The target was a bacterial GTP pyrophosphokinase.

Target sequence: MRTLEDAIALAVEAHRGQRDKAGQPYILHPLRLMLKLETEEERTVAILHDVVEDTPWTIERLREQGYAEPVLRALEGLTRRQEESYEAFIERLRPDPLARRVKLADLEDNMDVRRLTQVTAKDMDRLARYRAAWARLKQL

Starting nanobody, numbered sequentially along the chain: EVQLVESGGGLVQPGRSLTLSCAASGFTIINNIMGWYRQAPGKQRELVAAIKRSSTYYADSVKGRFTISRDNAKNSIYLQMNSLRPEDTALYYCAAWDSVTIQFYWGQGTQVTVSS

Predicted complex (target, then binder):
């Protein structure tokens, strides 16, 4: 069975060289999420939550590594599908308590404008969309 | 309690200038995004200008005519509107995004009417 340390090591290597909009190493985002959560399962999902979407890793490869099915299910739920609307994506993940808790943390980190160095129209549009998703997930 | 209070609207002739003010209380503006939106009758509310620290954004329709600024000591932002046109007629709202409460805050709006 894979540990939280195994997941952190995987995520660091998978995201190596990726940068966020502020030019910082992308890995800092999943690390912040992981530190906001409490259980090892939550933290494992948080640190890995963008690995499938943003790197060559797949759910099947993660299963072969020995990650538990609840973690894999949450990761699949947190990975937006081709041609899936953002709203449909939020509704699909909402019933999974693990995915929902991680997505709430993800939205809160993405909405933290204190780390932005510039302001754009796209930033304001994203904030409105993310706030709506956050409110939808908090309802249950 | 977060409050945004706008002032400075009015009726002006085309080509003239107005300055809008927005005083914020209940949070500090320095690390947050502040902005001005406007809504003309029958249209959707649109972003006019935004400011975070020294970074500014302007809608194409107002670039070169409007200037957003802030005064951290007064916890306020301003919109200097020069060369006003009839299409600038709208209810102007001050807005703030607060990352701590995860909310947009809105003022009640101040009317700007540009007519001869």
């Amino acid at each position: 069975m894979r540990t939280l340390e195994d997941a952190i090591a995987l995520a660091v290597e998978a995201h190596r060289g990726q940068r966020d909009k502020a030019g910082q190493p992308y890995i800092l985002h999943p690390l912040r999420l992981m530190l906001k959560l409490e259980t090892e399962e939550e933290r494992t999902v948080a640190i890995l939550h963008d690995v499938v979407e943003d790197t060559p890793w797949t759910i099947e490869r993660l299963r072969e590594q020995g990650y538990a099915e609840p973690v894999l299910r949450a990761l699949e739920g947190l990975t937006r599908r081709q041609e899936e609307s953002y709203e449909a994506f939020i509704e699909r993940l909402r019933p999974d308590p693990l995915a929902r808790r991680v997505k709430l943390a993800d939205l809160e980190d993405n909405m933290d404008v204190r780390r932005l160095t510039q302001v754009t129209a796209k930033d304001m549009d994203r904030l409105a969309r993310y706030r709506a998703a956050w409110a939808r997930l908090k309802q249950l | 309690e977060v409050q945004l209070v706008e002032s400075g609207g009015g009726l002006v002739q085309p080509g003239r200038s107005l300055t809008l003010s927005c005083a914020a209380s209940g949070f500090t503006i320095i690390n947050n995004i502040m902005g001005w939106y406007r809504q003309a009758p029958g249209k959707q509310r649109e972003l006019v200008a935004a400011i975070k620290r020294s970074s500014t954004y302007y809608a194409d329709s107002v670039k070169g005519r409007f200037t957003i600024s802030r005064d951290n000591a007064k916890n306020s932002i301003y919109l200097q509107m020069n060369s006003l046109r009839p299409e600038d007629t709208a209810l102007y709202y001050c807005a703030a995004w607060d990352s701590v409460t995860i909310q947009f805050y809105w003022g009640q709006g101040t009317q700007v009417t540009v007519s001869s």

All structures and changes in binding described here were computed, not measured.

## Design 1: F104L

The F104L variant was predicted to bind the target worse than its parent, meaning the best design so far, here the starting nanobody. F104, in the binder's CDR3, had rested against the target's helical residues L127 and A128. With leucine, the binder could not be placed reliably. Leucine is hydrophobic but lacks a flat ring, which suggested that shape mattered here.

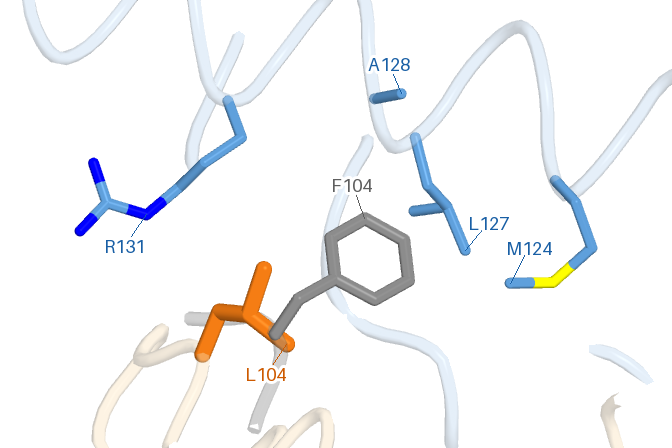
F104L, with the old side chain in gray, the new one in orange, and target residues M124, L127, A128 and R131 in blue. Only one of the repeated predictions is pictured each time, with dashes for its possible hydrogen bonds; some don't hold up in repeat predictions, and the text doesn't count them.

## Design 2: F104E

With F104E, the binder ended up with weaker predicted binding than the parent. No trustworthy model of the complex emerged. In the parent's arrangement, glutamate would bring a charge against the target's nonpolar L127 and A128, probably at the cost of shedding its water.

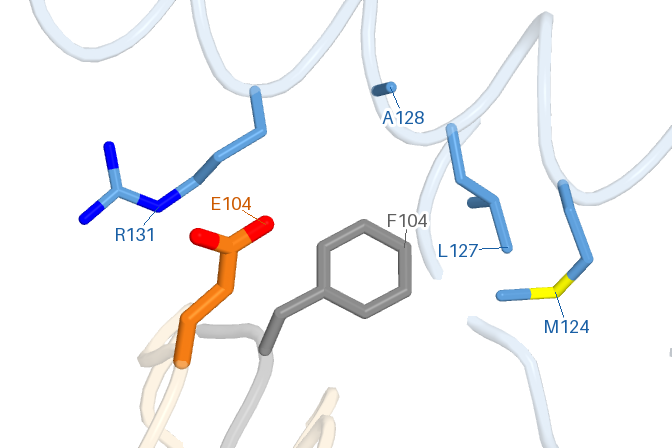
F104E beside target residues M124, L127, A128 and R131.

## Design 3: W97F

There was reason to expect that W97F made binding neither stronger nor weaker. In CDR3, W97 had lain against target residues M111, V113, L127 and R131 and hydrogen-bonded to the M111 backbone. Phenylalanine lost that bond and the R131 contact, while the binder's S99 lost its bonds to the target backbone at M111 and V113. The packing that remained apparently sufficed, and the parent was retained.

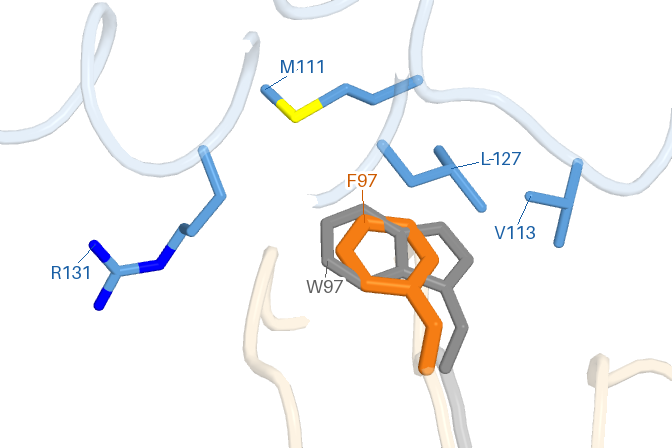
W97F among target residues M111, V113, L127 and R131.

## Design 4: S99R

Against the target, the S99R variant was predicted to perform better than the parent. This CDR3 serine had touched the target's D112 and hydrogen-bonded to its backbone at M111 and V113. Arginine instead lay against the target's R114. Elsewhere, the binder's framework residue L47 gained contact with target A121, and its Y57 with target V119 and T120.

Neighboring positive charges normally repel, although arginines can stack their flat ends together. The added packing may have outweighed both the repulsion and the lost bonds. S99R was carried forward.

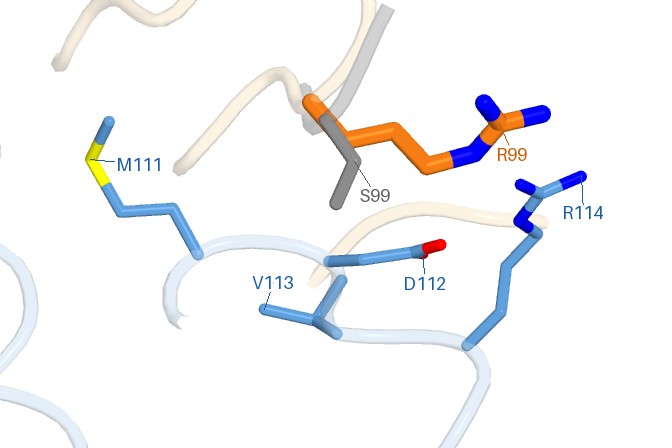
S99R beside target residues M111, D112, V113 and R114.

## Design 5: F104V

The predicted effect of F104V on binding was strongly unfavorable. In the new parent, the binder's F104 touched target M124 as well as L127 and A128, whereas the variant had no dependable placement. Valine was probably too short to cover this helical surface.

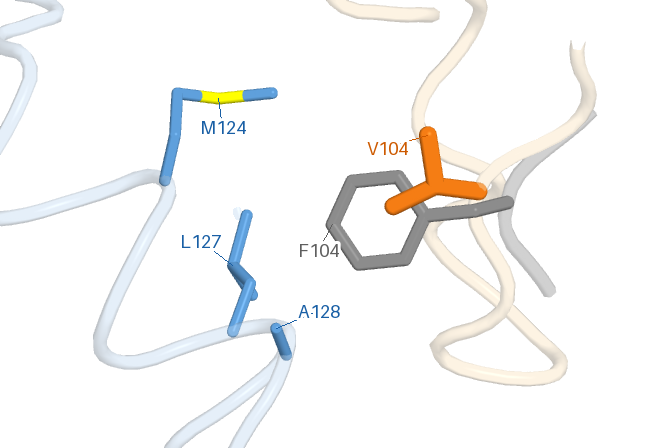
The F104V variant laid onto the parent's pose, with target residues M124, L127 and A128.

## Design 6: F104N

The F104N variant was expected to bind far worse than the parent. Its position on the target was uncertain, so new contacts could not be assigned. A small polar amide seemed a poor substitute for a ring lying on the target's nonpolar M124, L127 and A128.

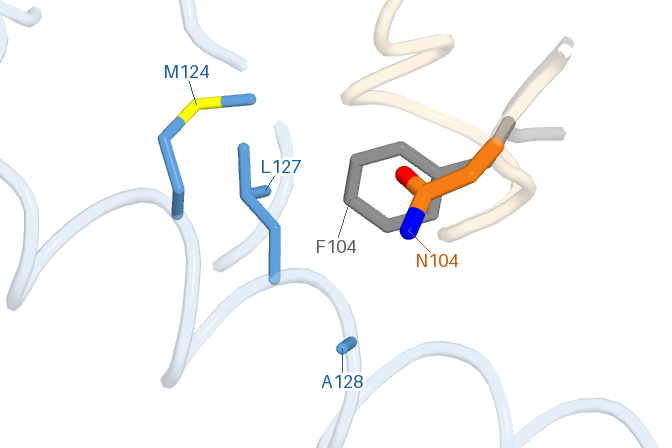
The F104N variant superimposed on the parent's pose, with target residues M124, L127 and A128.

## Design 7: K52D

As for K52D, the binder came out worse than the parent in predicted binding. K52, in CDR2, had reached along target residues V113, R114, L116 and V119 and hydrogen-bonded to the L116 backbone. With aspartate the binder shifted, and D52 met target T120 and A121, bonding to the backbone of the latter.

In this position the binder's Y37 touched target M124 and hydrogen-bonded to D125, while its I33 traded target V113 for T120. Binder residues L47 and Y57 parted from target A121 and V119, respectively. The short, charged aspartate probably could not replace lysine's hydrocarbon stem, and the new contacts did not appear to compensate.

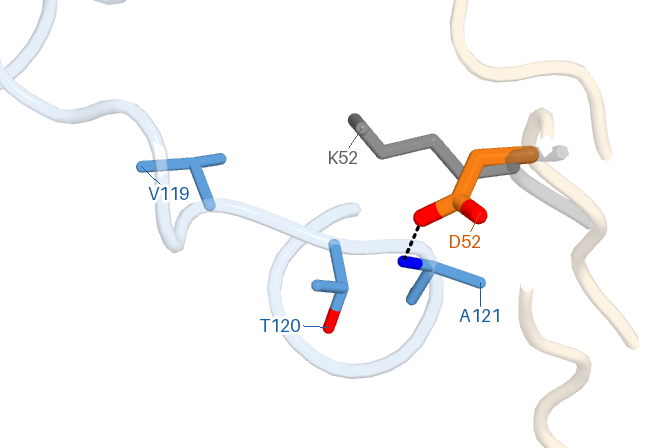
K52D with the old binder laid onto the new pose, beside target residues V119, T120 and A121.

## Design 8: K52L

The calculations gave reason to expect stronger binding from K52L. Leucine kept lysine's packing against target L116 and V119, but in this model gave up V113, R114 and the hydrogen bond to the L116 backbone. The binder's neighboring R53 took over bonding to that backbone, and its F104 lost contact with target M124.

A plausible reading was that this hydrophobic stretch of target loop preferred an uncharged partner, while an adjacent residue could satisfy its backbone. S99R/K52L became the parent.

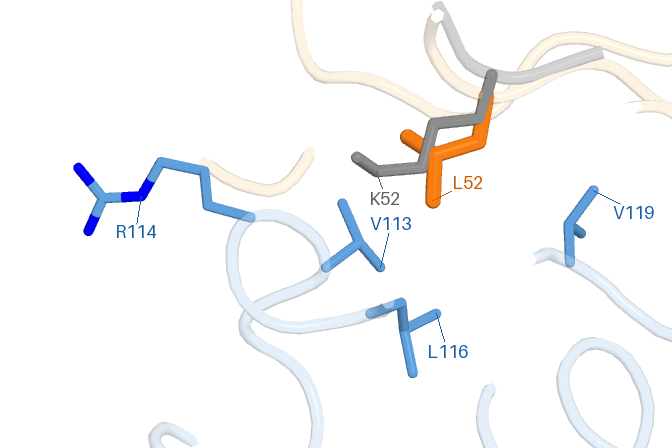
K52L beside target residues V113, R114, L116 and V119.

## Design 9: I102L

The I102L variant performed on par with the parent in the predictions and was not kept. In CDR3, I102 had contacted target E108, M111 and W134, with its backbone hydrogen-bonded to target R131. Leucine preserved all but the E108 contact, and the binder's F104 regained target M124. The site seemed to accept either branching pattern in a hydrophobic side chain of this size.

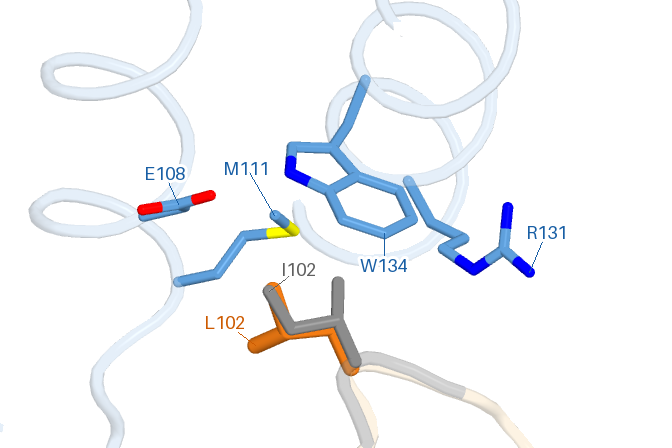
I102L among target residues E108, M111, R131 and W134.

## Design 10: Y57F

The computed effect of Y57F on binding was neutral, and the parent stayed. At this CDR2 position, both rings lay against target V119, T120 and A121. Because phenylalanine lacks only tyrosine's hydroxyl, that group appeared to contribute little.

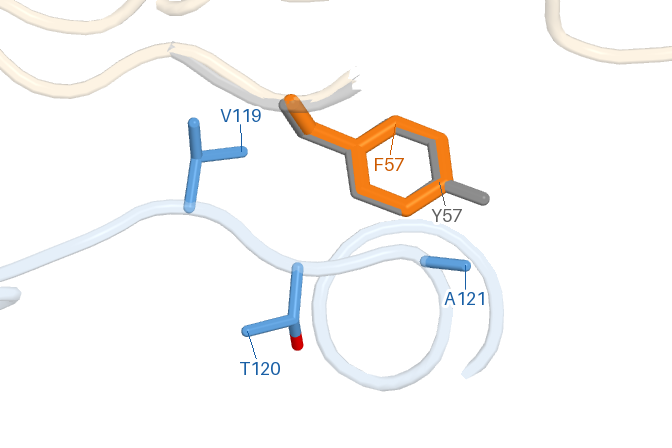
Y57F beside target residues V119, T120 and A121.

## Design 11: T101A

The T101A variant was predicted to bind the target better than the parent. Neither threonine nor alanine at this CDR3 position touched the target consistently, and the only change elsewhere was a lost contact between the binder's L47 and target M124. The contacts did not explain the gain, although an effect on the loop's conformation was possible. S99R/K52L/T101A became the parent.

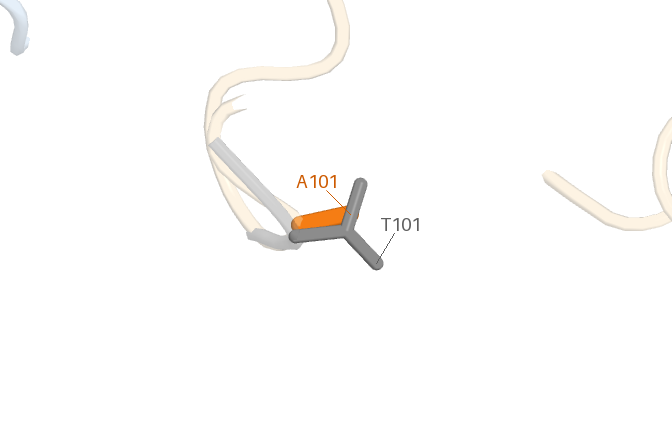
T101A, with no target residue near enough to be drawn.

## Design 12: F104V

With F104V on this parent, the binder ended up with far weaker predicted binding. The ring that had covered target L127 and A128 was gone, and again no reliable complex was obtained. The edits at binder positions 52 and 101 had apparently not relieved the dependence on F104.

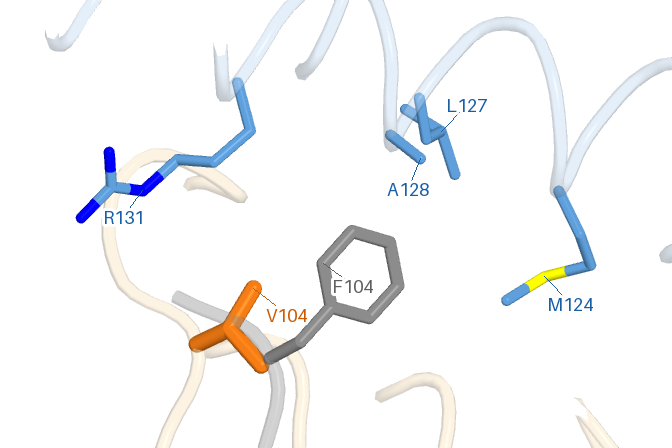
F104V beside target residues M124, L127, A128 and R131.

## Design 13: W97F

W97F, repeated on the current parent, was expected to leave binding about as strong as before. Phenylalanine again held target M111, V113 and L127 while losing R131 and the hydrogen bond to the M111 backbone. The binder's F104 picked up target R131, and its L47 regained target M124. The result supported the idea that the ring mattered more than the hydrogen bond. Tryptophan was retained.

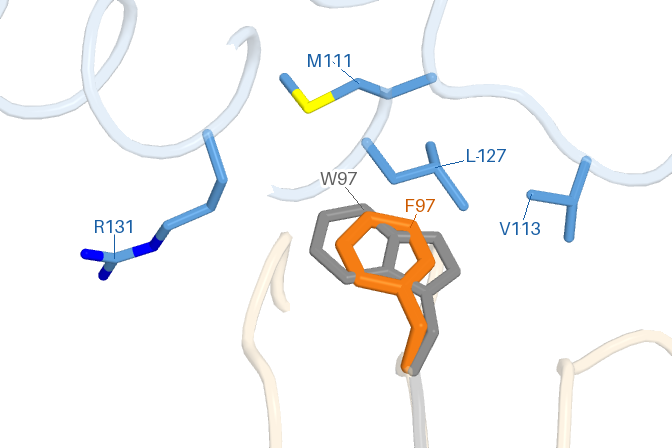
W97F with target residues M111, V113, L127 and R131.

## Design 14: F104I

Against the target, the F104I variant was predicted to perform far worse than the parent. Isoleucine lost the packing on target L127 and A128 and merely grazed R131. Binder residues L47, A50 and Y57 gathered against target M124, while N31, L47 and A50 lost their respective contacts with target R114, A121 and V119. As with leucine and valine, hydrophobicity alone seemed unable to replace the reach and flat face of phenylalanine.

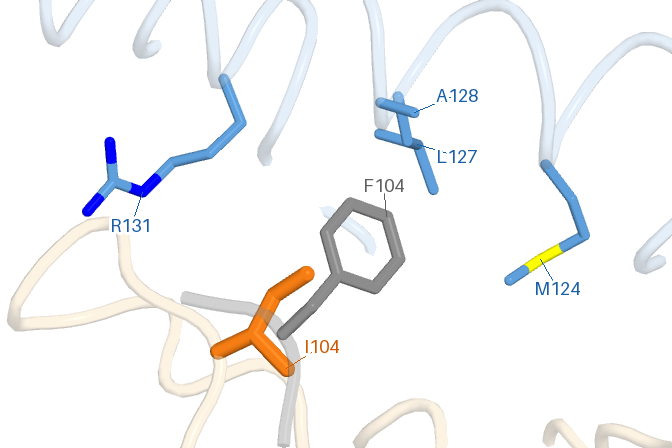
F104I beside target residues M124, L127, A128 and R131.

## Design 15: Y57I

The modelled effect of Y57I on binding was strongly unfavorable. Isoleucine still touched target V119 and T120 but no longer reached A121. The binder's L47 also lost target A121, and its A50 lost target V119. Since phenylalanine had been tolerated, the likely need was for a ring broad enough to span this junction of loop and helix and to support the packing nearby.

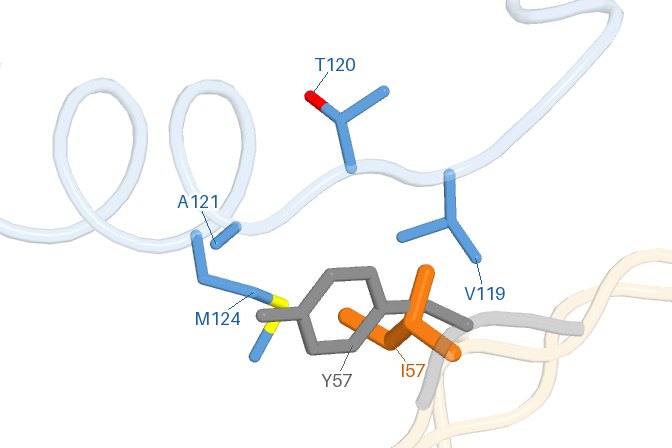
Y57I beside target residues V119, T120, A121 and M124.

## Design 16: I33V

The I33V variant was predicted to bind worse than the parent. In CDR1, I33 had bridged target V113, V119 and M124. Valine, one carbon smaller, kept V113 and M124 but lost V119. This probably left a gap in the hydrophobic packing, which a regained contact between the binder's F104 and target M124 did not offset.

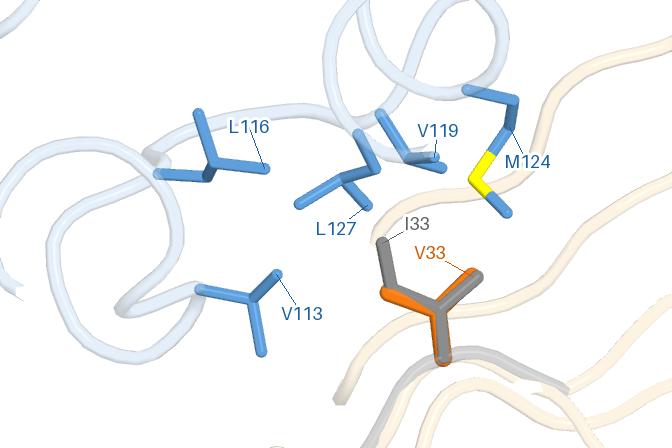
I33V among target residues V113, L116, V119, M124 and L127.

## Design 17: W97I

As for W97I, predicted binding ended up far below that of the parent. Tryptophan had spanned target M111, V113, L127 and R131, whereas the isoleucine variant found no well-defined position on the target. Phenylalanine had managed without the hydrogen bond to target M111, so loss of the broad aromatic surface was the likelier cause.

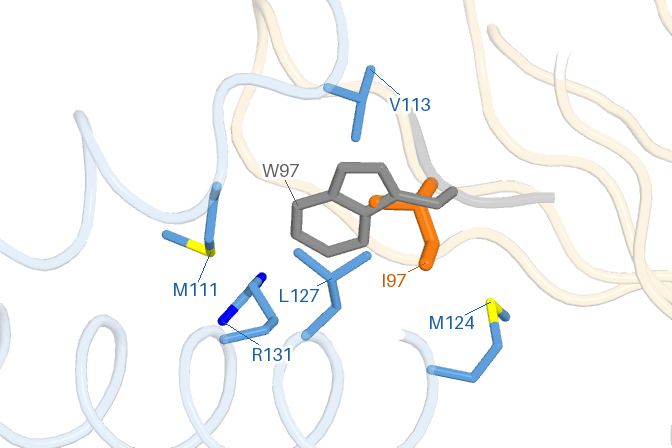
W97I among target residues M111, V113, M124, L127 and R131.

## Design 18: Q103W

There was reason to expect that Q103W made binding much weaker. Q103, in CDR3, had only brushed the target's R131, and the variant could not be placed with confidence. So slight a contact did not explain the loss. The bulky indole may have disturbed the loop that presented the binder's I102 and F104.

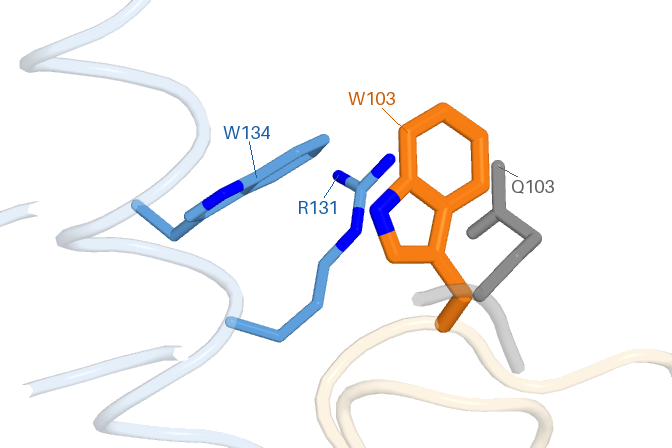
The Q103W variant laid onto the parent's pose, with target residues R131 and W134.

## The best design and the target's preferences

Design 11, K52L/S99R/T101A, was the best overall. It was predicted to bind far better than the starting nanobody, and its interface was modelled with confidence.

Final sequence: EVQLVESGGGLVQPGRSLTLSCAASGFTIINNIMGWYRQAPGKQRELVAAILRSSTYYADSVKGRFTISRDNAKNSIYLQMNSLRPEDTALYYCAAWDRVAIQFYWGQGTQVTVSS

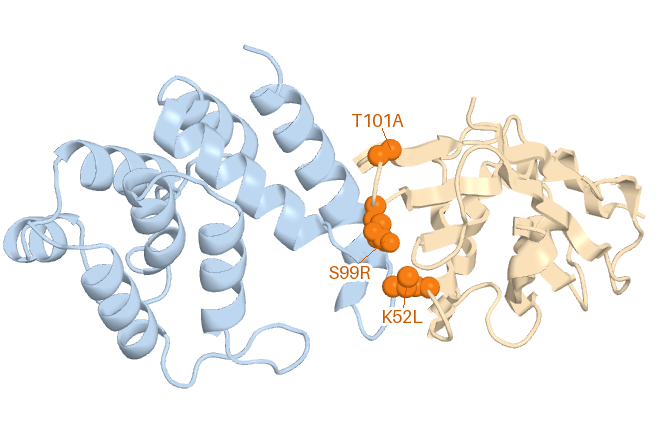
The whole final complex, with the target in pale blue, the binder in pale orange and the K52L/S99R/T101A side chains as orange spheres.

The predictions favored a largely hydrophobic interface built around aromatic rings at binder positions 57, 97 and 104. Position 104 needed phenylalanine against target L127 and A128, and no tested substitute matched it. Position 97 accepted tryptophan or phenylalanine against target M111, V113 and L127, and position 57 accepted tyrosine or phenylalanine over target V119 to A121.

Around these rings, the models favored isoleucine at binder position 33 to reach target V119, leucine at 52 against target L116 and V119, and isoleucine or leucine at 102 against target M111 and W134. They also favored arginine at binder position 99, despite the target's nearby R114, and alanine at 101, for reasons the contacts did not reveal. The changes they argued against were replacing any of the three rings with a nonaromatic side chain, shortening I33, placing aspartate at 52 and adding the bulk of tryptophan at 103.